# Fitting a nanobody to a helical site of mixed charge and hydrophobicity

A surface that mixes aliphatic side chains with arginine and lysine poses an awkward problem: a binder has to cover the greasy parts without stranding the charges beside them. The site here, on the helices of a double-stranded DNA-binding domain protein from Candidatus Micrarchaeota, was of this kind, and the binder was a 112-residue nanobody. All structures and binding effects described here were computed, and only experiments could confirm them.

Target sequence: MSEEEELEQIKKKKLEAKKANEQLKATLRVALEEGAYNRIMNVAVANEELYLTAAKNVLVYYKRTGRKMNEVDLLSLLRAIKEQTETKTTITFHKK

Starting nanobody: EVQLVESGGGLVQAGGSLRLSCVASGITIEDDEMAWYRQPPGNERDWVATIDSDGTEYADSVKGRFTVSRDNAKNTLYLQMNSLEPEDTATYYCWDLDEFIWGQGTLVTVSS

Backbone model:
Amino acid sequence: MSEEEELEQIKKKKLEAKKANEQLKATLRVALEEGAYNRIMNVAVANEELYLTAAKNVLVYYKRTGRKMNEVDLLSLLRAIKEQTETKTTITFHKK
Amino acid sequence: EVQLVESGGGLVQAGGSLRLSCVASGITIEDDEMAWYRQPPGNERDWVATIDSDGTEYADSVKGRFTVSRDNAKNTLYLQMNSLEPEDTATYYCWDLDEFIWGQGTLVTVSS
């Protein structure tokens, strides 16, 4: 594979990732009520891992119920995911 | 309605000091994990400092120069910025890690 072919593949993968990210945002806009959408987009700025985990759960909820998740339920989801992650990390911090 | 509002930004010369405020309404921030972030022009939002009930943490670039604190009676988070450098030029945002809400930001410009 030539150097030019490798660069072209990298550009294609980068474009596909950008399209996938925009598709996810568009799908979340359909799957979430406005207040909930705004909150998960706030998270996307600060914490990509929490964002992606929450987004997966939102889409599963939407597929199963046909209902948009509201802000109260999204916040509960975000706190639950954060608590699970922090529990694993906090064990090493708070020995006594 | 839950809202965070930053203030105290402005133009300051290098070596100067500035104190930012983030006033919360609709929630009590006393027990929340709170953070300051900044977004330099044309760049992504970068973490600056975090405060919770256990203490404070700082990005290496601001350690010893910046101090985060809060006044529970005023429901306000502060960022004291000393020995400012042109590289500190950014819009500063407060972030509530338990409510997942940003403030609107306050612009700090440090001139050489």

Numbering runs sequentially along each chain, not by an antibody scheme. In the starting model, the nanobody's CDR3 made most of the contacts, while its framework residues Arg45 and Trp102 rested against target Val45, and its CDR1 Glu33 paired with target Lys82. Each step mutated the best design so far, called the reference, and was compared with it.

## Step 1: F100L

F100L came out far behind in the prediction. The binder's Phe100 had packed against target Val43, Leu75, Leu78, Arg79 and Lys82, with a backbone hydrogen bond to Asn42. With leucine, no reliable pose emerged, suggesting that hydrophobicity alone could not replace the broad ring.

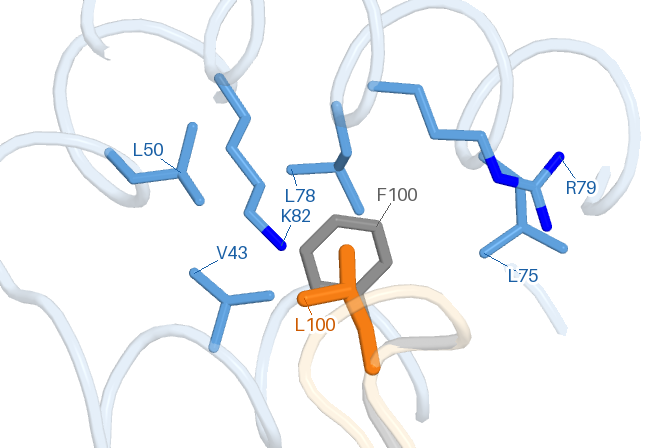
F100L overlaid on the reference pose near target Val43, Leu75 and Leu78, with the old side chain gray, the new one orange and target residues blue. The close-ups each come from a single predicted structure, whose polar contacts are dashed; only those that persist from model to model count as bonds in the text.

## Step 2: W95K

With W95K, computed binding went down sharply. The binder's Trp95 had covered target Asn42, Val43 and Ala46, whereas the lysine variant could not be placed with confidence. A flexible, charged chain was probably a poor cover for this largely nonpolar patch.

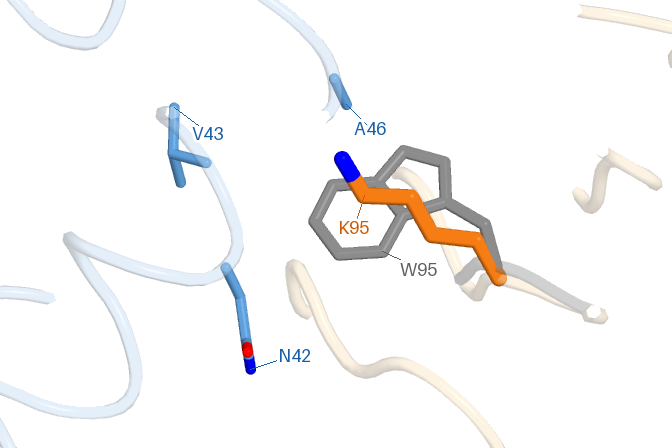
W95K overlaid on the reference pose beside target Asn42, Val43 and Ala46.

## Step 3: D98W

Predicted binding was weaker with D98W. Tryptophan kept the backbone hydrogen bond to target Arg79 and packed against that residue, but gave up aspartate's salt bridge with Lys82. The binder also lost Leu97's hydrogen bond to Lys82 and Phe100's packing on Arg79, so the bulky ring may have disturbed its neighbours.

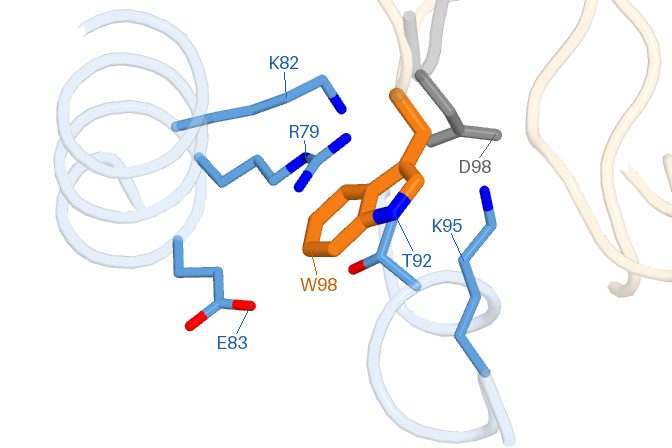
D98W with target Arg79, Lys82 and Glu83.

## Step 4: E57S+L97A+E99R

Computed binding fell steeply with E57S+L97A+E99R, and no dependable pose remained. The binder's Glu57 had made no steady contact, Leu97 had hydrogen-bonded through the backbone to target Lys82, and Glu99 had formed a salt bridge with Arg79 and a backbone bond to Arg39. Charge reversal was one possible cause, but the three mutations could not be separated.

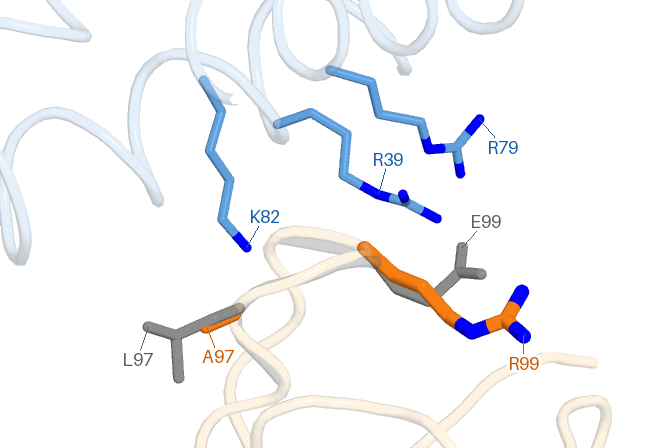
L97A and E99R overlaid on the reference pose near target Arg39, Arg79 and Lys82.

## Step 5: D98Q

D98Q came out ahead in the prediction and became the reference. Glutamine kept the backbone hydrogen bond to target Arg79 without the salt bridge to Lys82, while the binder's Leu97 switched from hydrogen bonding with Lys82 to packing against it. These contacts did not readily explain the gain, but they showed that the salt bridge was dispensable.

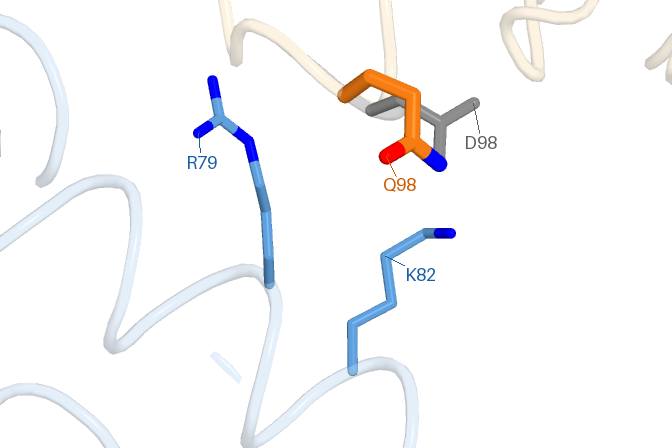
D98Q with target Arg79 and Lys82.

## Step 6: W95H+E99Y+F100Q

Predicted binding was much weaker with W95H+E99Y+F100Q, which had no convincing pose. Two large binder rings that had packed around target Val43 became smaller and more polar, and the acid paired with Arg79 disappeared. Lost hydrophobic cover seemed a likely cause, though no mutation could be singled out.

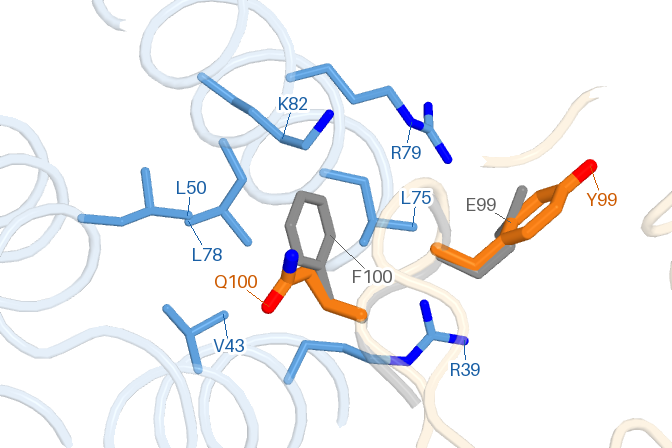
E99Y and F100Q overlaid on the reference pose near target Arg39, Val43 and Arg79.

## Step 7: S53D+L97D+E99N

Computed binding went up with S53D+L97D+E99N, and all three were carried forward with Gln98. The binder's position 53, in CDR2, made no steady contact before or after. Where Leu97 had only packed on target Lys82, Asp97 added a salt bridge and a backbone hydrogen bond, despite lying near the like-charged Glu86.

The binder's Asn99 replaced the salt bridge to target Arg79 with a hydrogen bond and kept the backbone bond to Arg39, against which Phe100 now also packed. Moving the loop's acid toward Lys82 plausibly helped, but the gain belonged to the combination.

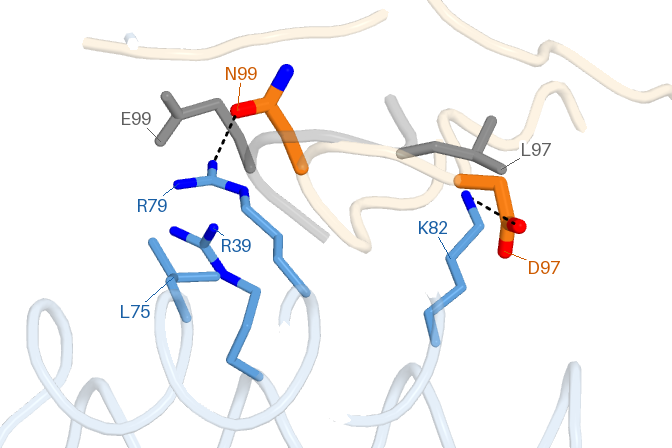
L97D and E99N with target Arg39, Arg79 and Lys82.

## Step 8: F100E

F100E left the design far behind in the prediction, with its placement uncertain. Although target Arg39 and Arg79 flanked the binder's ring, so did Val43, Leu75 and Leu78, and burying a carboxylate among them would probably be costly.

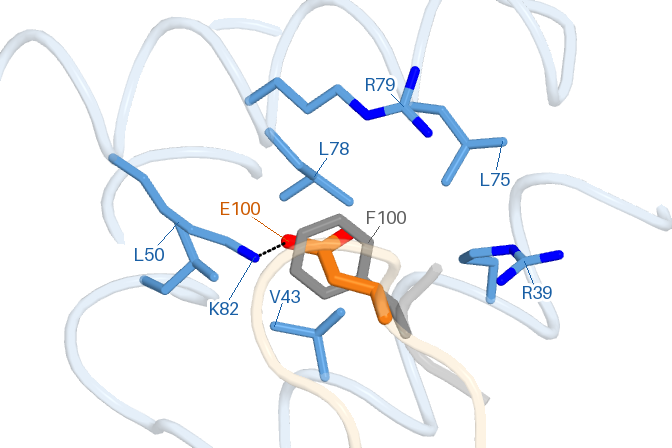
F100E among target Arg39, Val43, Leu75, Leu78 and Arg79.

## Step 9: D97R+Q98E+N99G

For D97R+Q98E+N99G, predicted binding was far weaker and the pose unresolved. The binder's partner for target Lys82 became a cation, Gln98 became an acid, and the asparagine bonded to Arg79 lost its side chain. Repulsion or a looser loop could each have contributed.

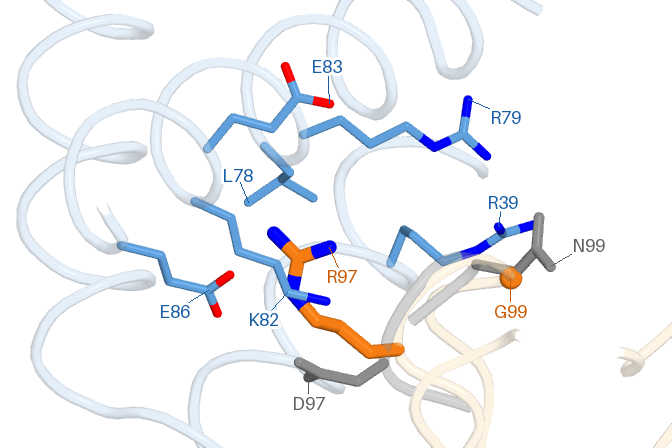
D97R and N99G overlaid on the reference pose near target Arg39, Arg79, Lys82 and Glu86.

## Step 10: F100M

Computed binding dropped heavily with F100M. Methionine still reached target Val43 and Leu78, but lost the ring's packing on Arg39, Leu75 and Arg79 and the backbone bond to Asn42. Hydrogen bonds from the binder's Gln98 and Asn99 to Arg79 also went, suggesting that the ring had helped seat the whole loop.

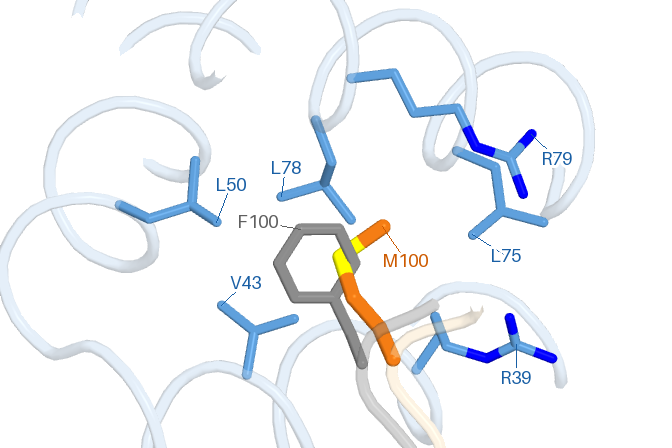
F100M with target Val43, Leu75, Leu78 and Arg79.

## Step 11: W95R+D97S+I101L

W95R+D97S+I101L finished well behind in the prediction and gave no trustworthy pose. It removed both the binder's indole over target Val43 and Ala46 and its acid beside Lys82, while Ile101 had only grazed Asn42. Either of the first two losses might have been enough.

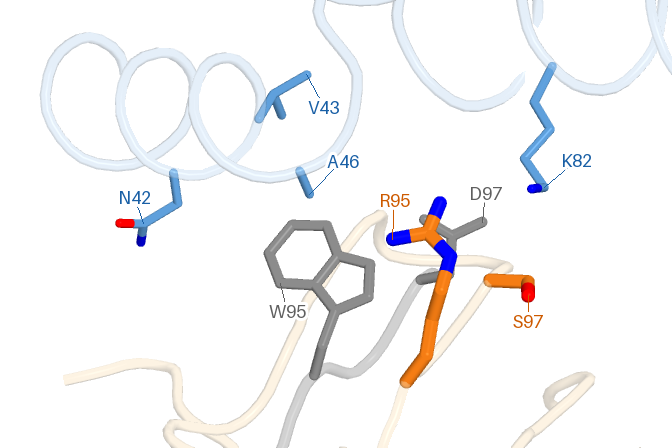
W95R and D97S with target Asn42, Val43, Ala46 and Lys82.

## Step 12: D32E

D32E left predicted binding essentially unchanged and was not kept. Neither acid at this CDR1 position made steady contact with the target, so the extra methylene probably had little to act on.

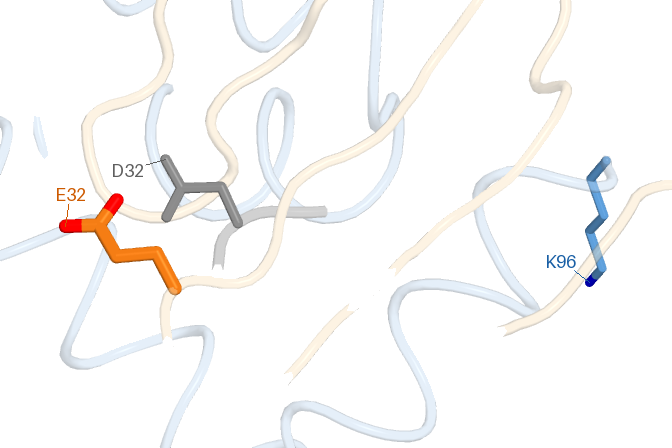
D32E with target Lys96.

## Step 13: F100I

With F100I, computed binding went down a long way, and no reliable pose was found. A compact, β-branched side chain presumably could not span target Val43, Leu75 and Leu78 as the binder's phenyl ring had.

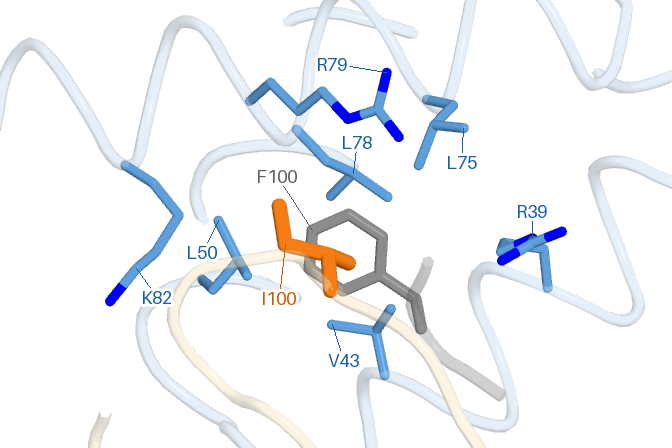
F100I among target Val43, Leu75, Leu78 and Arg79.

## Step 14: Q98D

Q98D came out about level in the prediction, so the binder's Gln98 stayed. Aspartate restored the salt bridge to target Lys82 and kept the backbone bond to Arg79. Glutamine's earlier advantage thus appeared to depend on its surroundings, and with Asp97 already engaging Lys82, a second acid brought no evident benefit.

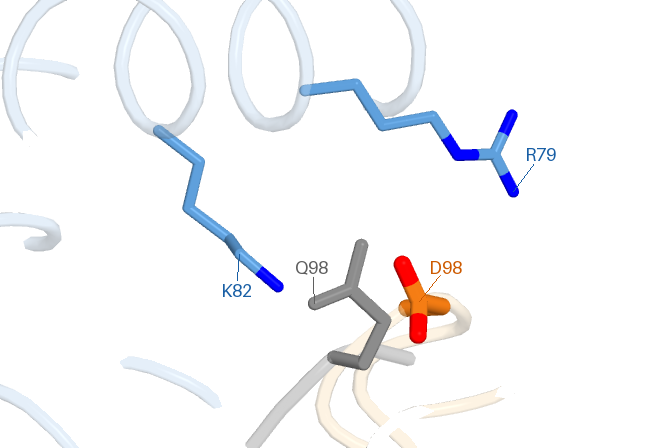
Q98D with target Arg79 and Lys82.

## Step 15: W95N

Predicted binding was much weaker with W95N, and the nanobody had no well-defined placement. Asparagine is neutral, so this result and W95K together pointed to loss of the broad indole over target Asn42, Val43 and Ala46 as the shared problem.

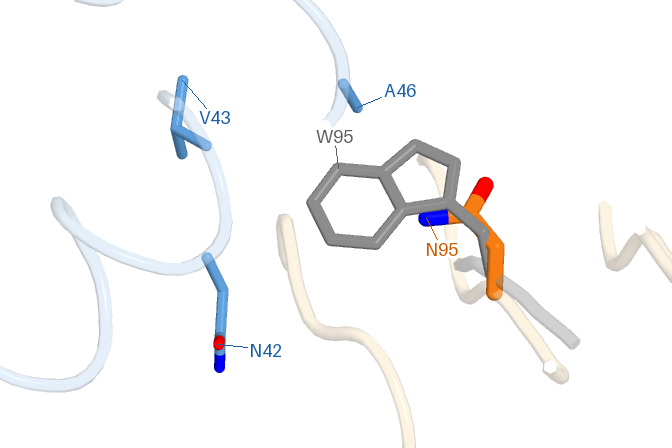
W95N beside target Asn42, Val43 and Ala46.

## Step 16: D53S+Q98D+N99R

Computed binding held roughly steady with D53S+Q98D+N99R, and the reference stood. The binder's position 53 still had no steady contact, Asp98 again paired with target Lys82, and Arg99 kept the backbone bond to Arg39 while losing the hydrogen bond to Arg79. Arginine was therefore tolerated in this setting, which cautioned against blaming it alone for step 4.

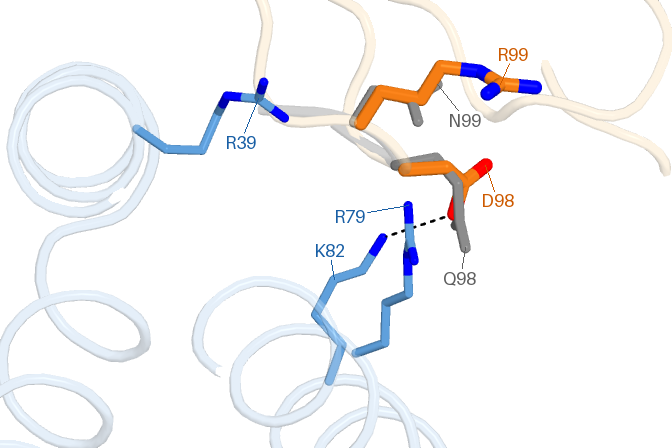
Q98D and N99R with target Arg39, Arg79 and Lys82.

## Step 17: F100L

On the current reference, F100L again came out far behind in the prediction, without a credible pose. The binder's revised polar contacts apparently could not make up for removing the ring from target Val43, Leu75 and Leu78.

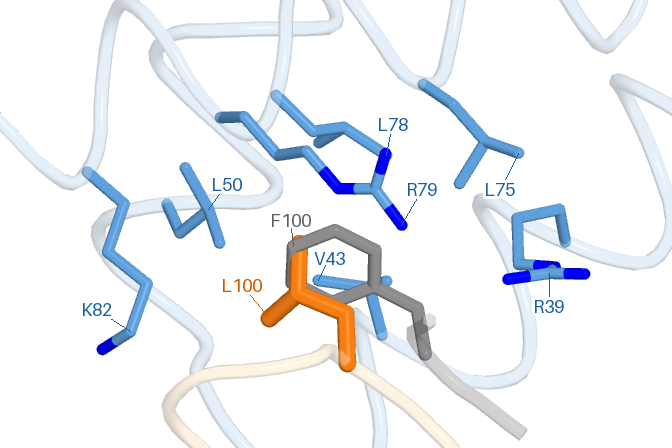
F100L among target Arg39, Val43, Leu75 and Leu78.

## Step 18: D32W+E33A+F100E

D32W+E33A+F100E sent computed binding sharply down and left the pose undetermined. The binder's Asp32 had no steady contact, and removing Glu33 might have eased repulsion from target Glu86. However, F100E had caused a comparable loss alone, so little could be learned about the CDR1 mutations.

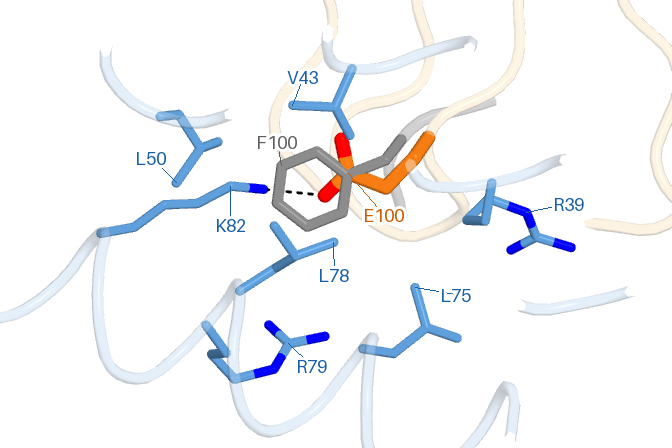
F100E with target Val43, Leu75, Leu78 and Lys82.

## Step 19: N99F+F100L+I101Y

Predicted binding was far weaker with N99F+F100L+I101Y, for which no pose was convincing. The binder lost the amide bonded to target Arg79 and gained a ring at position 101, which had scarcely reached Asn42. Aromatics on either side did not rescue F100L.

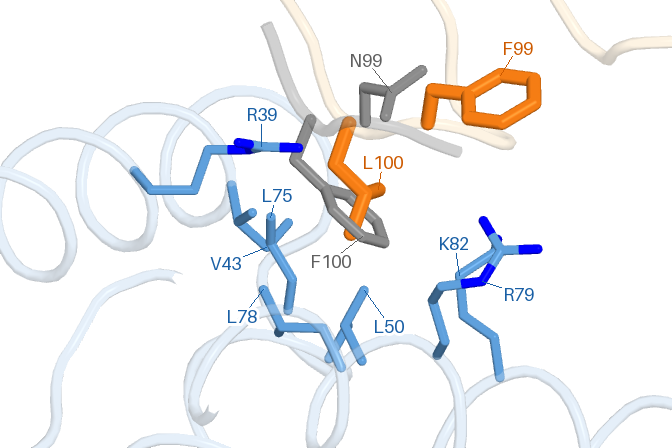
N99F and F100L overlaid on the reference pose near target Arg39, Val43 and Arg79.

## The resulting design

The best design overall came from step 7 and carried S53D+L97D+D98Q+E99N. Its predicted binding was much stronger than that of the starting nanobody, with moderate confidence in the modelled interface.

Final nanobody: EVQLVESGGGLVQAGGSLRLSCVASGITIEDDEMAWYRQPPGNERDWVATIDDDGTEYADSVKGRFTVSRDNAKNTLYLQMNSLEPEDTATYYCWDDQNFIWGQGTLVTVSS

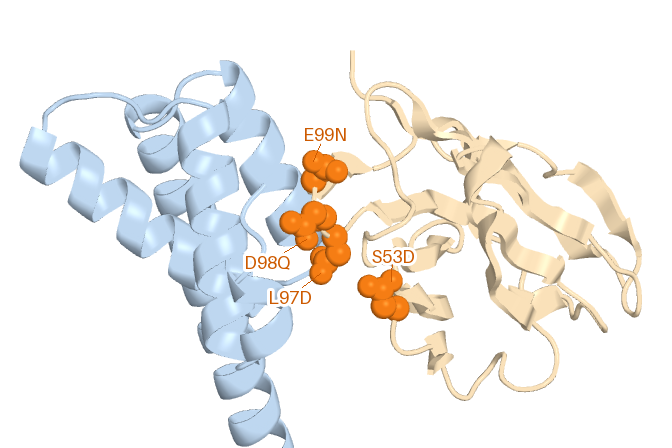
The whole final complex, with the target pale blue, the binder pale orange and side chains that differ from the start as orange spheres.

## What this target wants from a binder

Above all, the predictions favored two aromatic anchors on the binder: Phe100 against target Val43, Leu75, Leu78 and the flanking arginines, and Trp95 over target Asn42, Val43 and Ala46. Aliphatic or acidic replacements at 100, and lysine or asparagine at 95, were the clearest things to avoid. Other aromatics were never tried alone at either position. The binder's Trp102 and Arg45 extended the packing onto target Val45 but were not mutated.

Between the anchors, the predictions favored a polar loop, with binder Asp97 facing target Lys82 and Asn99 facing Arg79, although those two were only shown to help as part of a combination. Binder position 98 accepted glutamine or aspartate but fared worse with tryptophan. Extra salt bridges did not reliably improve computed binding, so the modelled preference was for keeping both rings seated and tuning the charges around them.